Student: The target is a carrier domain-containing protein from an unclassified Devosia.

Target sequence: MTEAEARRLIVEALHQTARSFNNPVVSARLQAPDGDLELGELELDSLDLVEWSVEIEKRSGAALDTADLAAATRLSDVVKTVMAKAG

Starting binder: PPEEERERAQAIFYEELLRAAKKRPGRSDIPERLLKFLLVEFPEYVTEEELEEIFREAEEAVR

Modelled complex:
Amino acid sequence: MTEAEARRLIVEALHQTARSFNNPVVSARLQAPDGDLELGELELDSLDLVEWSVEIEKRSGAALDTADLAAATRLSDVVKTVMAKAG
Amino acid sequence: PPEEERERAQAIFYEELLRAAKKRPGRSDIPERLLKFLLVEFPEYVTEEELEEIFREAEEAVR
Repeated sequence: MTEAEARRLIVEALHQTARSFNNPVVSARLQAPDGDLELGELELDSLDLVEWSVEIEKRSGAALDTADLAAATRLSDVVKTVMAKAG
Repeated sequence: PPEEERERAQAIFYEELLRAAKKRPGRSDIPERLLKFLLVEFPEYVTEEELEEIFREAEEAVR
């Protein structure tokens, strides 16, 4: 799976959690095909993170565990982890 | 951590578990995954027994 494909699945999974991103900087970076951001900018709580990981697993087959979520600080970290586990 | 911090954290866990129960009552593995996440990430704020009680209360609130 390519980096672009992994990122697309991850962003699609994020939108499936029904979070609304009213911050225009966040929205623009998510829409850009190679945009990156700090995960703290998403303002996700523990339930949001868990739901996101489930949707990522459904779409990619990559199971993100608690250590993967705790280690990730940027969107690109999540992309790299998914590529490693799905491939 | 001080007992006040533990109580505030547990109130947050209740709200998260309540939302999880409302979205997928009786079918989803999301509540189980959330319980595991909270135990692993916040072990000084809640015990397994406390978290199970919080979750039971959240489930009762949506039924």

Tutor: Every structure and binding outcome here comes from computation, not from measurement.

Student: The first candidate is Arg24His. The binder's Arg24 sits in a loop, near the target's like-charged Lys58.

Tutor: It is predicted to improve binding and becomes the working design. His24 hydrogen-bonds to the target's Glu51, so a repulsion has probably given way to a useful polar contact.

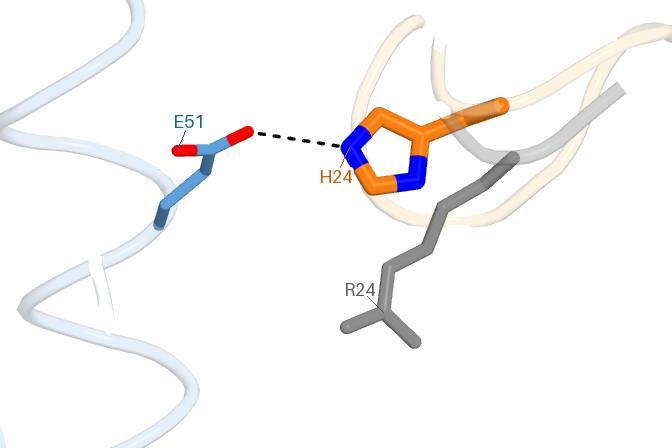
Arg24His beside the target's Glu51, with the old side chain gray, the new one orange and target residues blue. Only one of the repeated predictions is pictured each time, with dashes for its possible hydrogen bonds; the text follows the consensus of the predictions, so the two can differ.

Student: What about Glu16Leu + Ala20Ile + Leu34Phe + Phe37Ile? On the target, Glu16 hydrogen-bonds to Ser46's backbone, Ala20 touches Leu47, Leu34 meets Ser46, Leu47 and Val50, and Phe37 covers Ser46, Leu49, Val50 and Thr66.

Tutor: A large predicted loss, with no reliable placement of the binder. Leucine cannot make Glu16's hydrogen bond, and the bulkier residues may crowd the interface, but the causes cannot be separated.

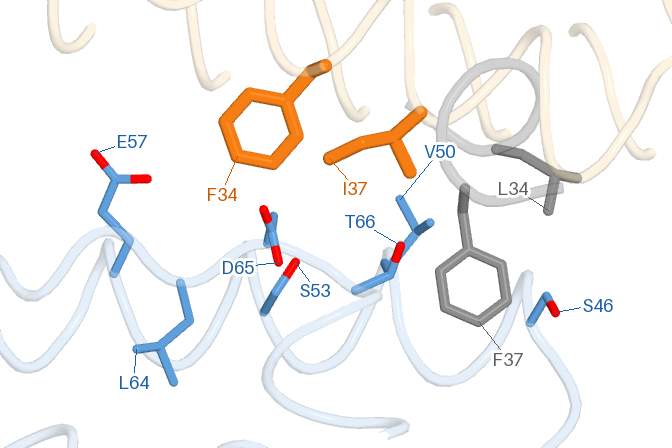
Phe37Ile and Leu34Phe near the target's Ser46, Val50 and Thr66.

Student: And Glu16Gly + Ala20Gln + Arg33Asp + Leu34Phe? Three of those positions recur, while Arg33 lies against the target's Val50 and Val54 and salt-bridges to its Glu57.

Tutor: This is predicted to impair binding severely, and the binding mode is uncertain. Aspartate might repel the target's Glu57, and glycine tends to weaken helices.

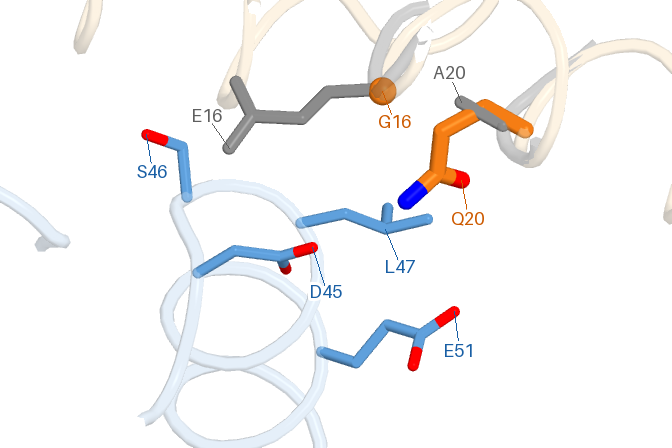
Glu16Gly and Ala20Gln, laid onto the earlier pose, near the target's Asp45, Ser46, Leu47 and Glu51.

Student: Next is Arg19Asn + Ile30Phe + Arg33Tyr + Glu41Arg. Besides Arg33's contacts, Arg19 pairs with the target's Asp45 and Asp48, Ile30 meets its Val50, Glu51 and Val54, and Glu41 grazes its Ala70.

Tutor: The predicted loss is large, with no trustworthy complex. Removing two arginines opposite an acidic surface could contribute, as could adding two rings.

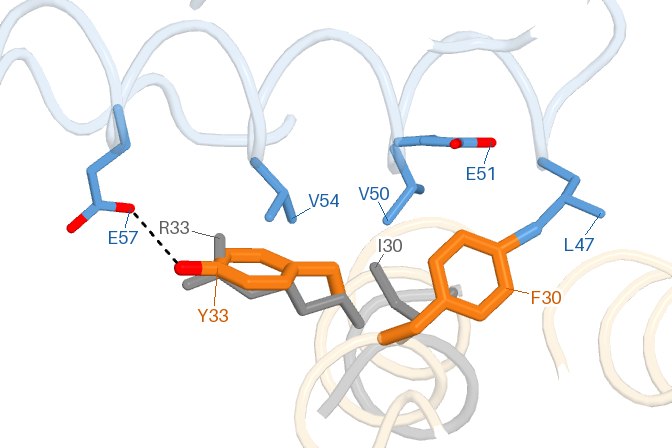
Arg33Tyr and Ile30Phe near the target's Val50, Val54 and Glu57.

Student: How does Leu38Ala + Val40Arg + Glu41Gln + Val46Phe fare? Leu38 brushes the target's Ser46 and Glu41 its Ala70. Neither binder valine has a lasting contact.

Tutor: It is predicted to impair binding. Arg40 gains a salt bridge to the target's Asp65, but Glu16 loses its hold on the target's Ser46, and Arg19 its bridge to Asp48. Those losses may outweigh the new ion pair.

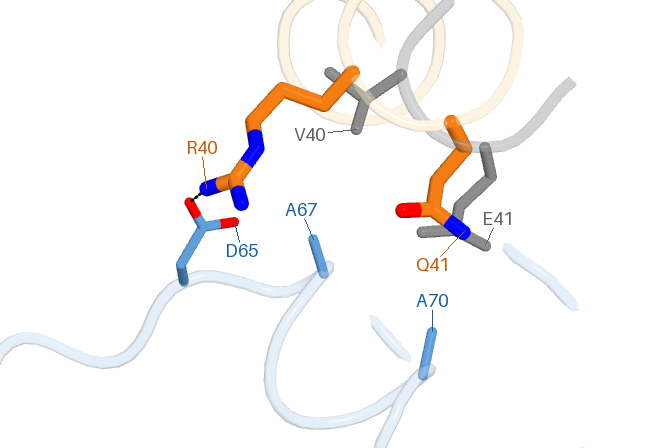
Val40Arg and Glu41Gln near the target's Asp65, Ala67 and Ala70.

Student: Consider Lys23Arg + Arg33Lys + Phe37Leu + Glu41Gln. On the target, Lys23 pairs with Glu51, Arg33 pairs with Glu57, Phe37 covers the patch around Leu49 and Thr66, and Glu41 skims Ala70.

Tutor: A predicted gain makes this the working design. Arg23 keeps the salt bridge. Lys33 touches the target's Val50 and Asp65 and hydrogen-bonds to its Ser53 and Leu64 backbone. Leu37 extends to the target's Leu69 and Ala70, Gln41 hydrogen-bonds to its Ser46, and Glu16 adds a bond to its Leu47 backbone. The fit seems closer, though no single swap can take the credit.

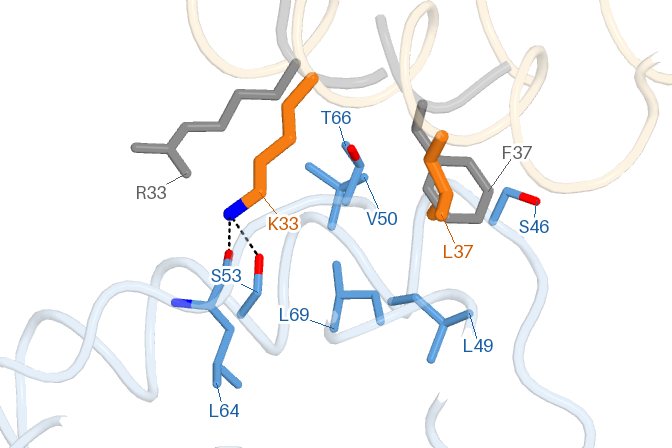
Phe37Leu and Arg33Lys among the target's Leu49, Val50, Ser53, Leu64 and Leu69.

Student: What of Ala20Arg + His24Arg + Leu34Ile + Leu37Tyr? Ala20 and Leu34 touch the target's Leu47, His24 bonds to its Glu51, and Leu37 lies among its Leu49, Thr66 and Leu69.

Tutor: Predicted binding falls sharply, and no dependable arrangement emerges. Arg24 undoes the earlier gain, and Arg20 and Tyr37 may be too large for their places.

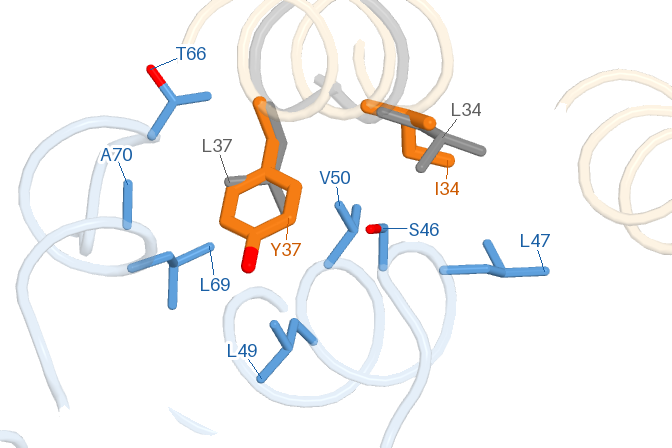
Leu37Tyr and Leu34Ile, laid onto the earlier pose, near the target's Leu47, Leu49, Val50 and Thr66.

Student: And Leu34Ile alone? Leu34, in the second helix, rests against the target's Ser46, Leu47 and Val50.

Tutor: Even that brings a large predicted loss. Ile34 touches the same residues, but Glu16 loses its bonds to the target's backbone, bonding to the Ser46 side chain instead, and Ile30 leaves the target's Val54. Isoleucine branches closer to the backbone, which may change how the binder seats. Leucine's shape appears to matter as well as its hydrophobicity.

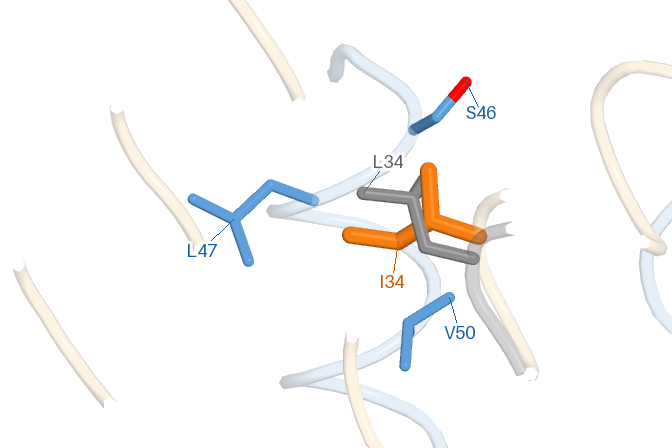
Leu34Ile against the target's Ser46, Leu47 and Val50.

Student: What does Ser28Leu do? Ser28, early in the second helix, has no stable contact with the target.

Tutor: Predicted binding is essentially unchanged, and the swap is not kept. Leu28 makes no lasting contact either, so its added hydrophobic surface presumably goes unused.

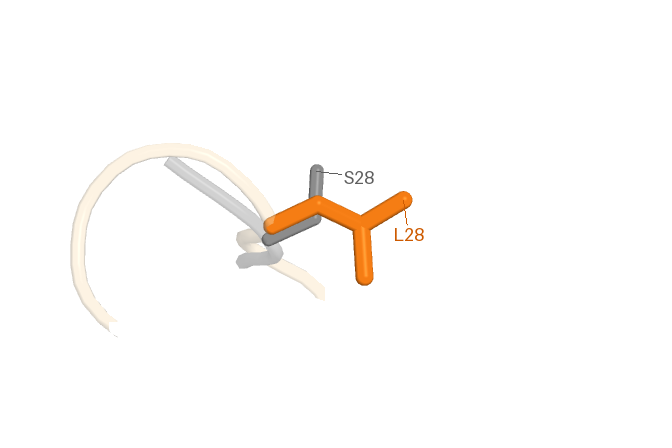
Ser28Leu, with no target residue close enough to draw.

Student: Then Arg8Glu + His24Glu + Leu37Phe + Val40Asp? Arg8 is off the interface. On the target, His24 bonds to Glu51, Leu37 reaches Leu49 and Leu69, and Val40 grazes Thr66 and Ala70.

Tutor: This is a predicted loss, and the binder shifts. Glu24 and Asp40 find no firm partners, Phe37 misses both target leucines, and Lys33 loses its bond to the target's Ser53. Extra negative charge probably suits this acidic face poorly, though the ring may also contribute.

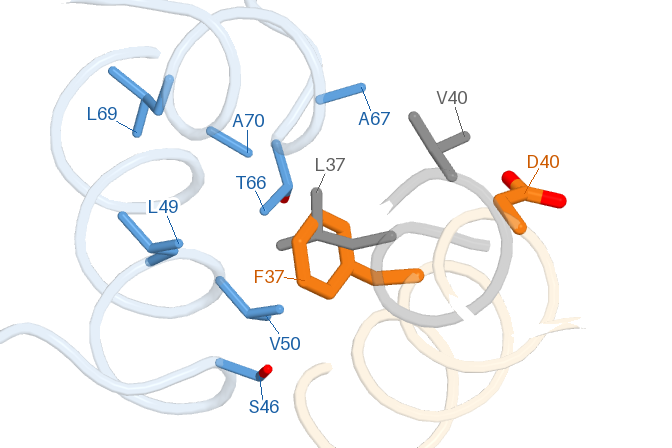
Leu37Phe and Val40Asp near the target's Leu49, Thr66, Leu69 and Ala70.

Student: Take Arg19His + Leu34Met + Lys36Gln + Val40Thr. Arg19 pairs with the target's Asp45, Leu34 meets its Leu47 and Val50, Lys36 touches its Thr66, and Val40 just reaches that threonine.

Tutor: The candidate is predicted to impair binding greatly, with no credible docking. Histidine is shorter than arginine and mostly neutral, so it probably cannot keep the salt bridge, and position 34 has already looked sensitive.

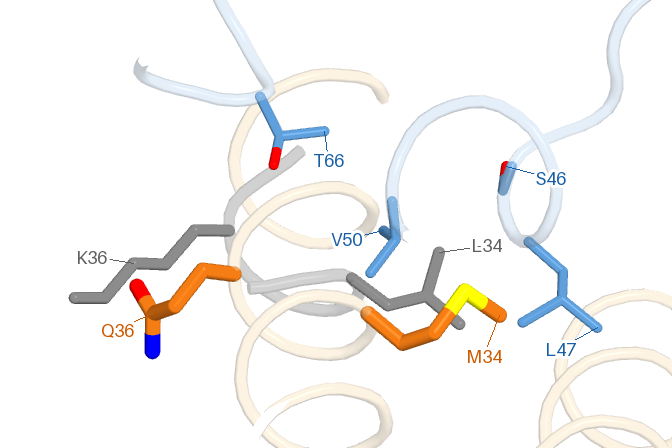
Leu34Met and Lys36Gln near the target's Ser46, Leu47, Val50 and Thr66.

Student: How about Arg19Leu + Arg27Asp + Lys36Arg + Leu37Ala? On the target, Arg19 bridges to Asp45, Arg27 brushes Val54, and Lys36 and Leu37 both touch Thr66, with Leu37 also reaching Leu49 and Leu69.

Tutor: A large predicted loss follows. The binder moves, none of the new residues holds a contact, and Glu16 loses its bond to the target's Ser46. Giving up a salt bridge and a hydrophobic anchor together is a plausible cause.

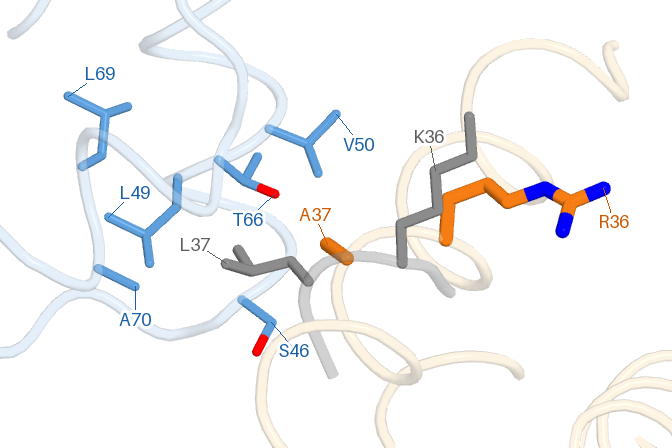
Leu37Ala and Lys36Arg near the target's Leu49, Thr66 and Leu69.

Student: What about Glu16Lys? Glu16, in the first helix, sits near the target's like-charged Asp45 and hydrogen-bonds to the backbone of its Ser46 and Leu47.

Tutor: It is predicted to impair binding heavily. Lys16 forms a salt bridge with the target's Asp45, but the backbone bonds disappear. Glutamate can accept hydrogen bonds from the exposed NH groups at the start of a target helix, while lysine cannot. That capping is probably worth more than the charge match.

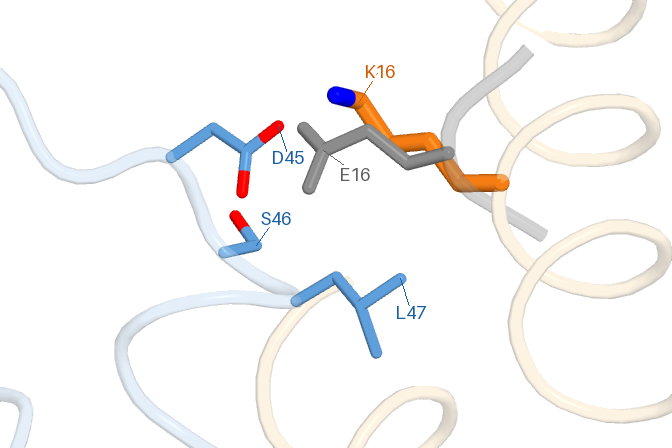
Glu16Lys beside the target's Asp45, Ser46 and Leu47.

Student: And Arg27Glu? This loop arginine only skims the target's Val54.

Tutor: The prediction hardly moves, so Arg27 stays. Glu27 has no persistent contact, suggesting a peripheral position. Lys33 loses its hydrogen bonds to the target, and the contacts don't explain why that costs so little.

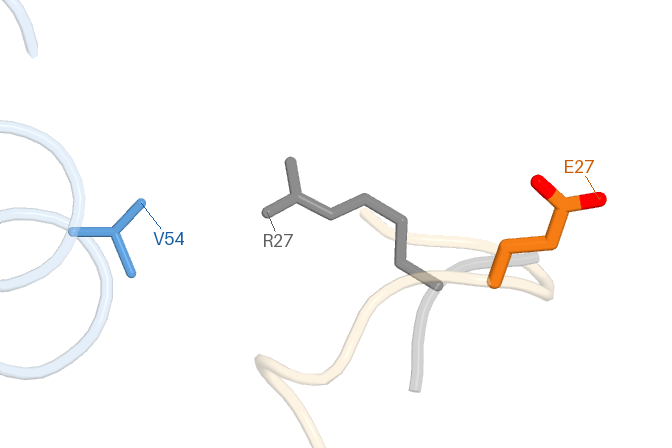
Arg27Glu near the target's Val54.

Student: Next comes Pro2Ser + Ala11Gly + Val40Leu + Phe55Ala. Val40 lightly touches the target's Thr66 and Ala70, and the others make no regular contact.

Tutor: This set is predicted to improve binding and becomes the working design. Leu40 settles against the target's Thr66 and Ala70, while the other three remain off the interface. Leucine's longer reach is a likely explanation, but the swap is not isolated.

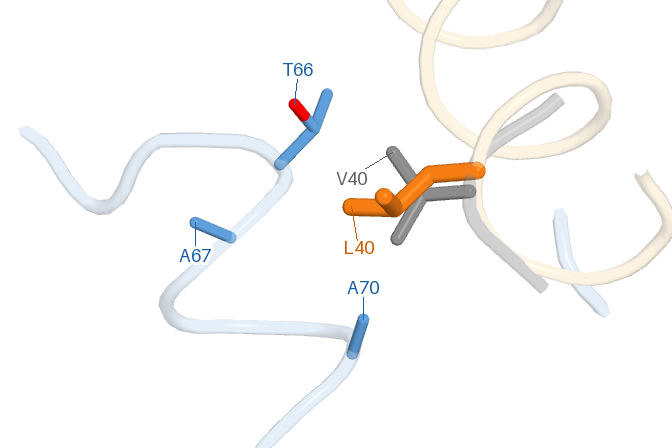
Val40Leu beside the target's Thr66, Ala67 and Ala70.

Student: What happens with Arg19Asn + Arg27Trp + Ile30Tyr + Lys36Leu? On the target, Arg19 pairs with Asp45, Arg27 is near Lys58, Ile30 meets Val50 and Val54, and Lys36 grazes Thr66.

Tutor: The result is a large predicted loss, with the binder's position unresolved. Arg19's salt bridge is again sacrificed, and tyrosine may crowd the target's valines.

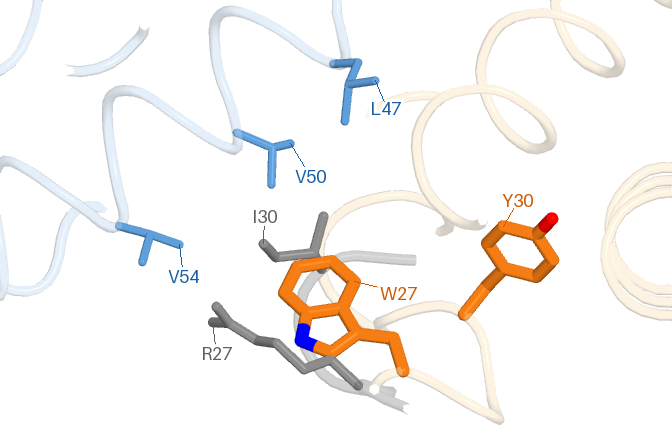
Ile30Tyr and Arg27Trp, laid onto the earlier pose, near the target's Leu47, Val50 and Val54.

Student: And Ile30Met? Ile30, in the second helix, lies against the target's Val50 and Val54.

Tutor: It is predicted to impair binding. Met30 touches both valines, so the contacts alone don't explain it. Perhaps compact isoleucine fits better than a longer, more flexible chain.

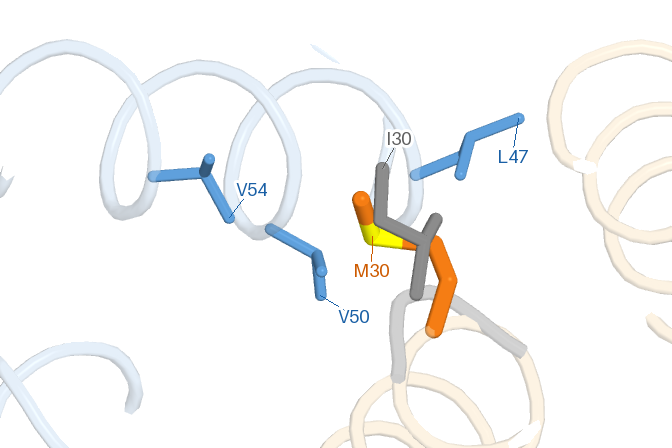
Ile30Met near the target's Leu47, Val50 and Val54.

Student: Which design is best overall?

Tutor: The working design, carrying Pro2Ser + Ala11Gly + Lys23Arg + Arg24His + Arg33Lys + Phe37Leu + Val40Leu + Glu41Gln + Phe55Ala. It shows a large predicted gain over the start, with a confidently modelled interface.

Its sequence: PSEEERERAQGIFYEELLRAAKRHPGRSDIPEKLLKLLLLQFPEYVTEEELEEIAREAEEAVR

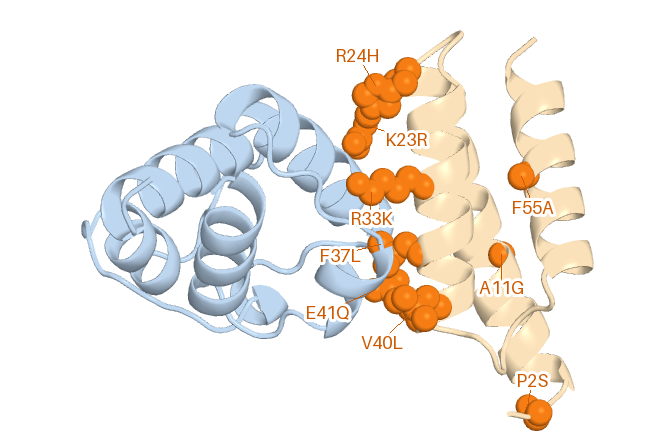
The whole final complex, with the target pale blue, the binder pale orange and side chains that differ from the start as orange spheres.

Student: So what does this target want from a binder?

Tutor: The predictions favor aliphatic side chains of particular shapes: Ile30 and Leu34 against the target helix bearing Leu47, Val50 and Val54, Leu37 between its Leu49 and Leu69, Leu40 at its Thr66 and Ala70, and small Ala20 beside its Leu47.

Around these, they favor Glu16 capping the target's Ser46 and Leu47 backbone, Arg19 facing its Asp45, Arg23 and His24 facing its Glu51, Lys33 bonding to its Ser53 and Leu64, and Gln41 at its Ser46. Single swaps support binder positions 16, 24, 30 and 34, while the rest rely on contacts and combined changes.

They disfavor trading Glu16's hydrogen bonds for a salt bridge, and even conservative swaps at 30 and 34. Less certainly, they argue against removing Arg19, putting rings at 30, 34 or 37, and placing acids at 24, 33 or 40.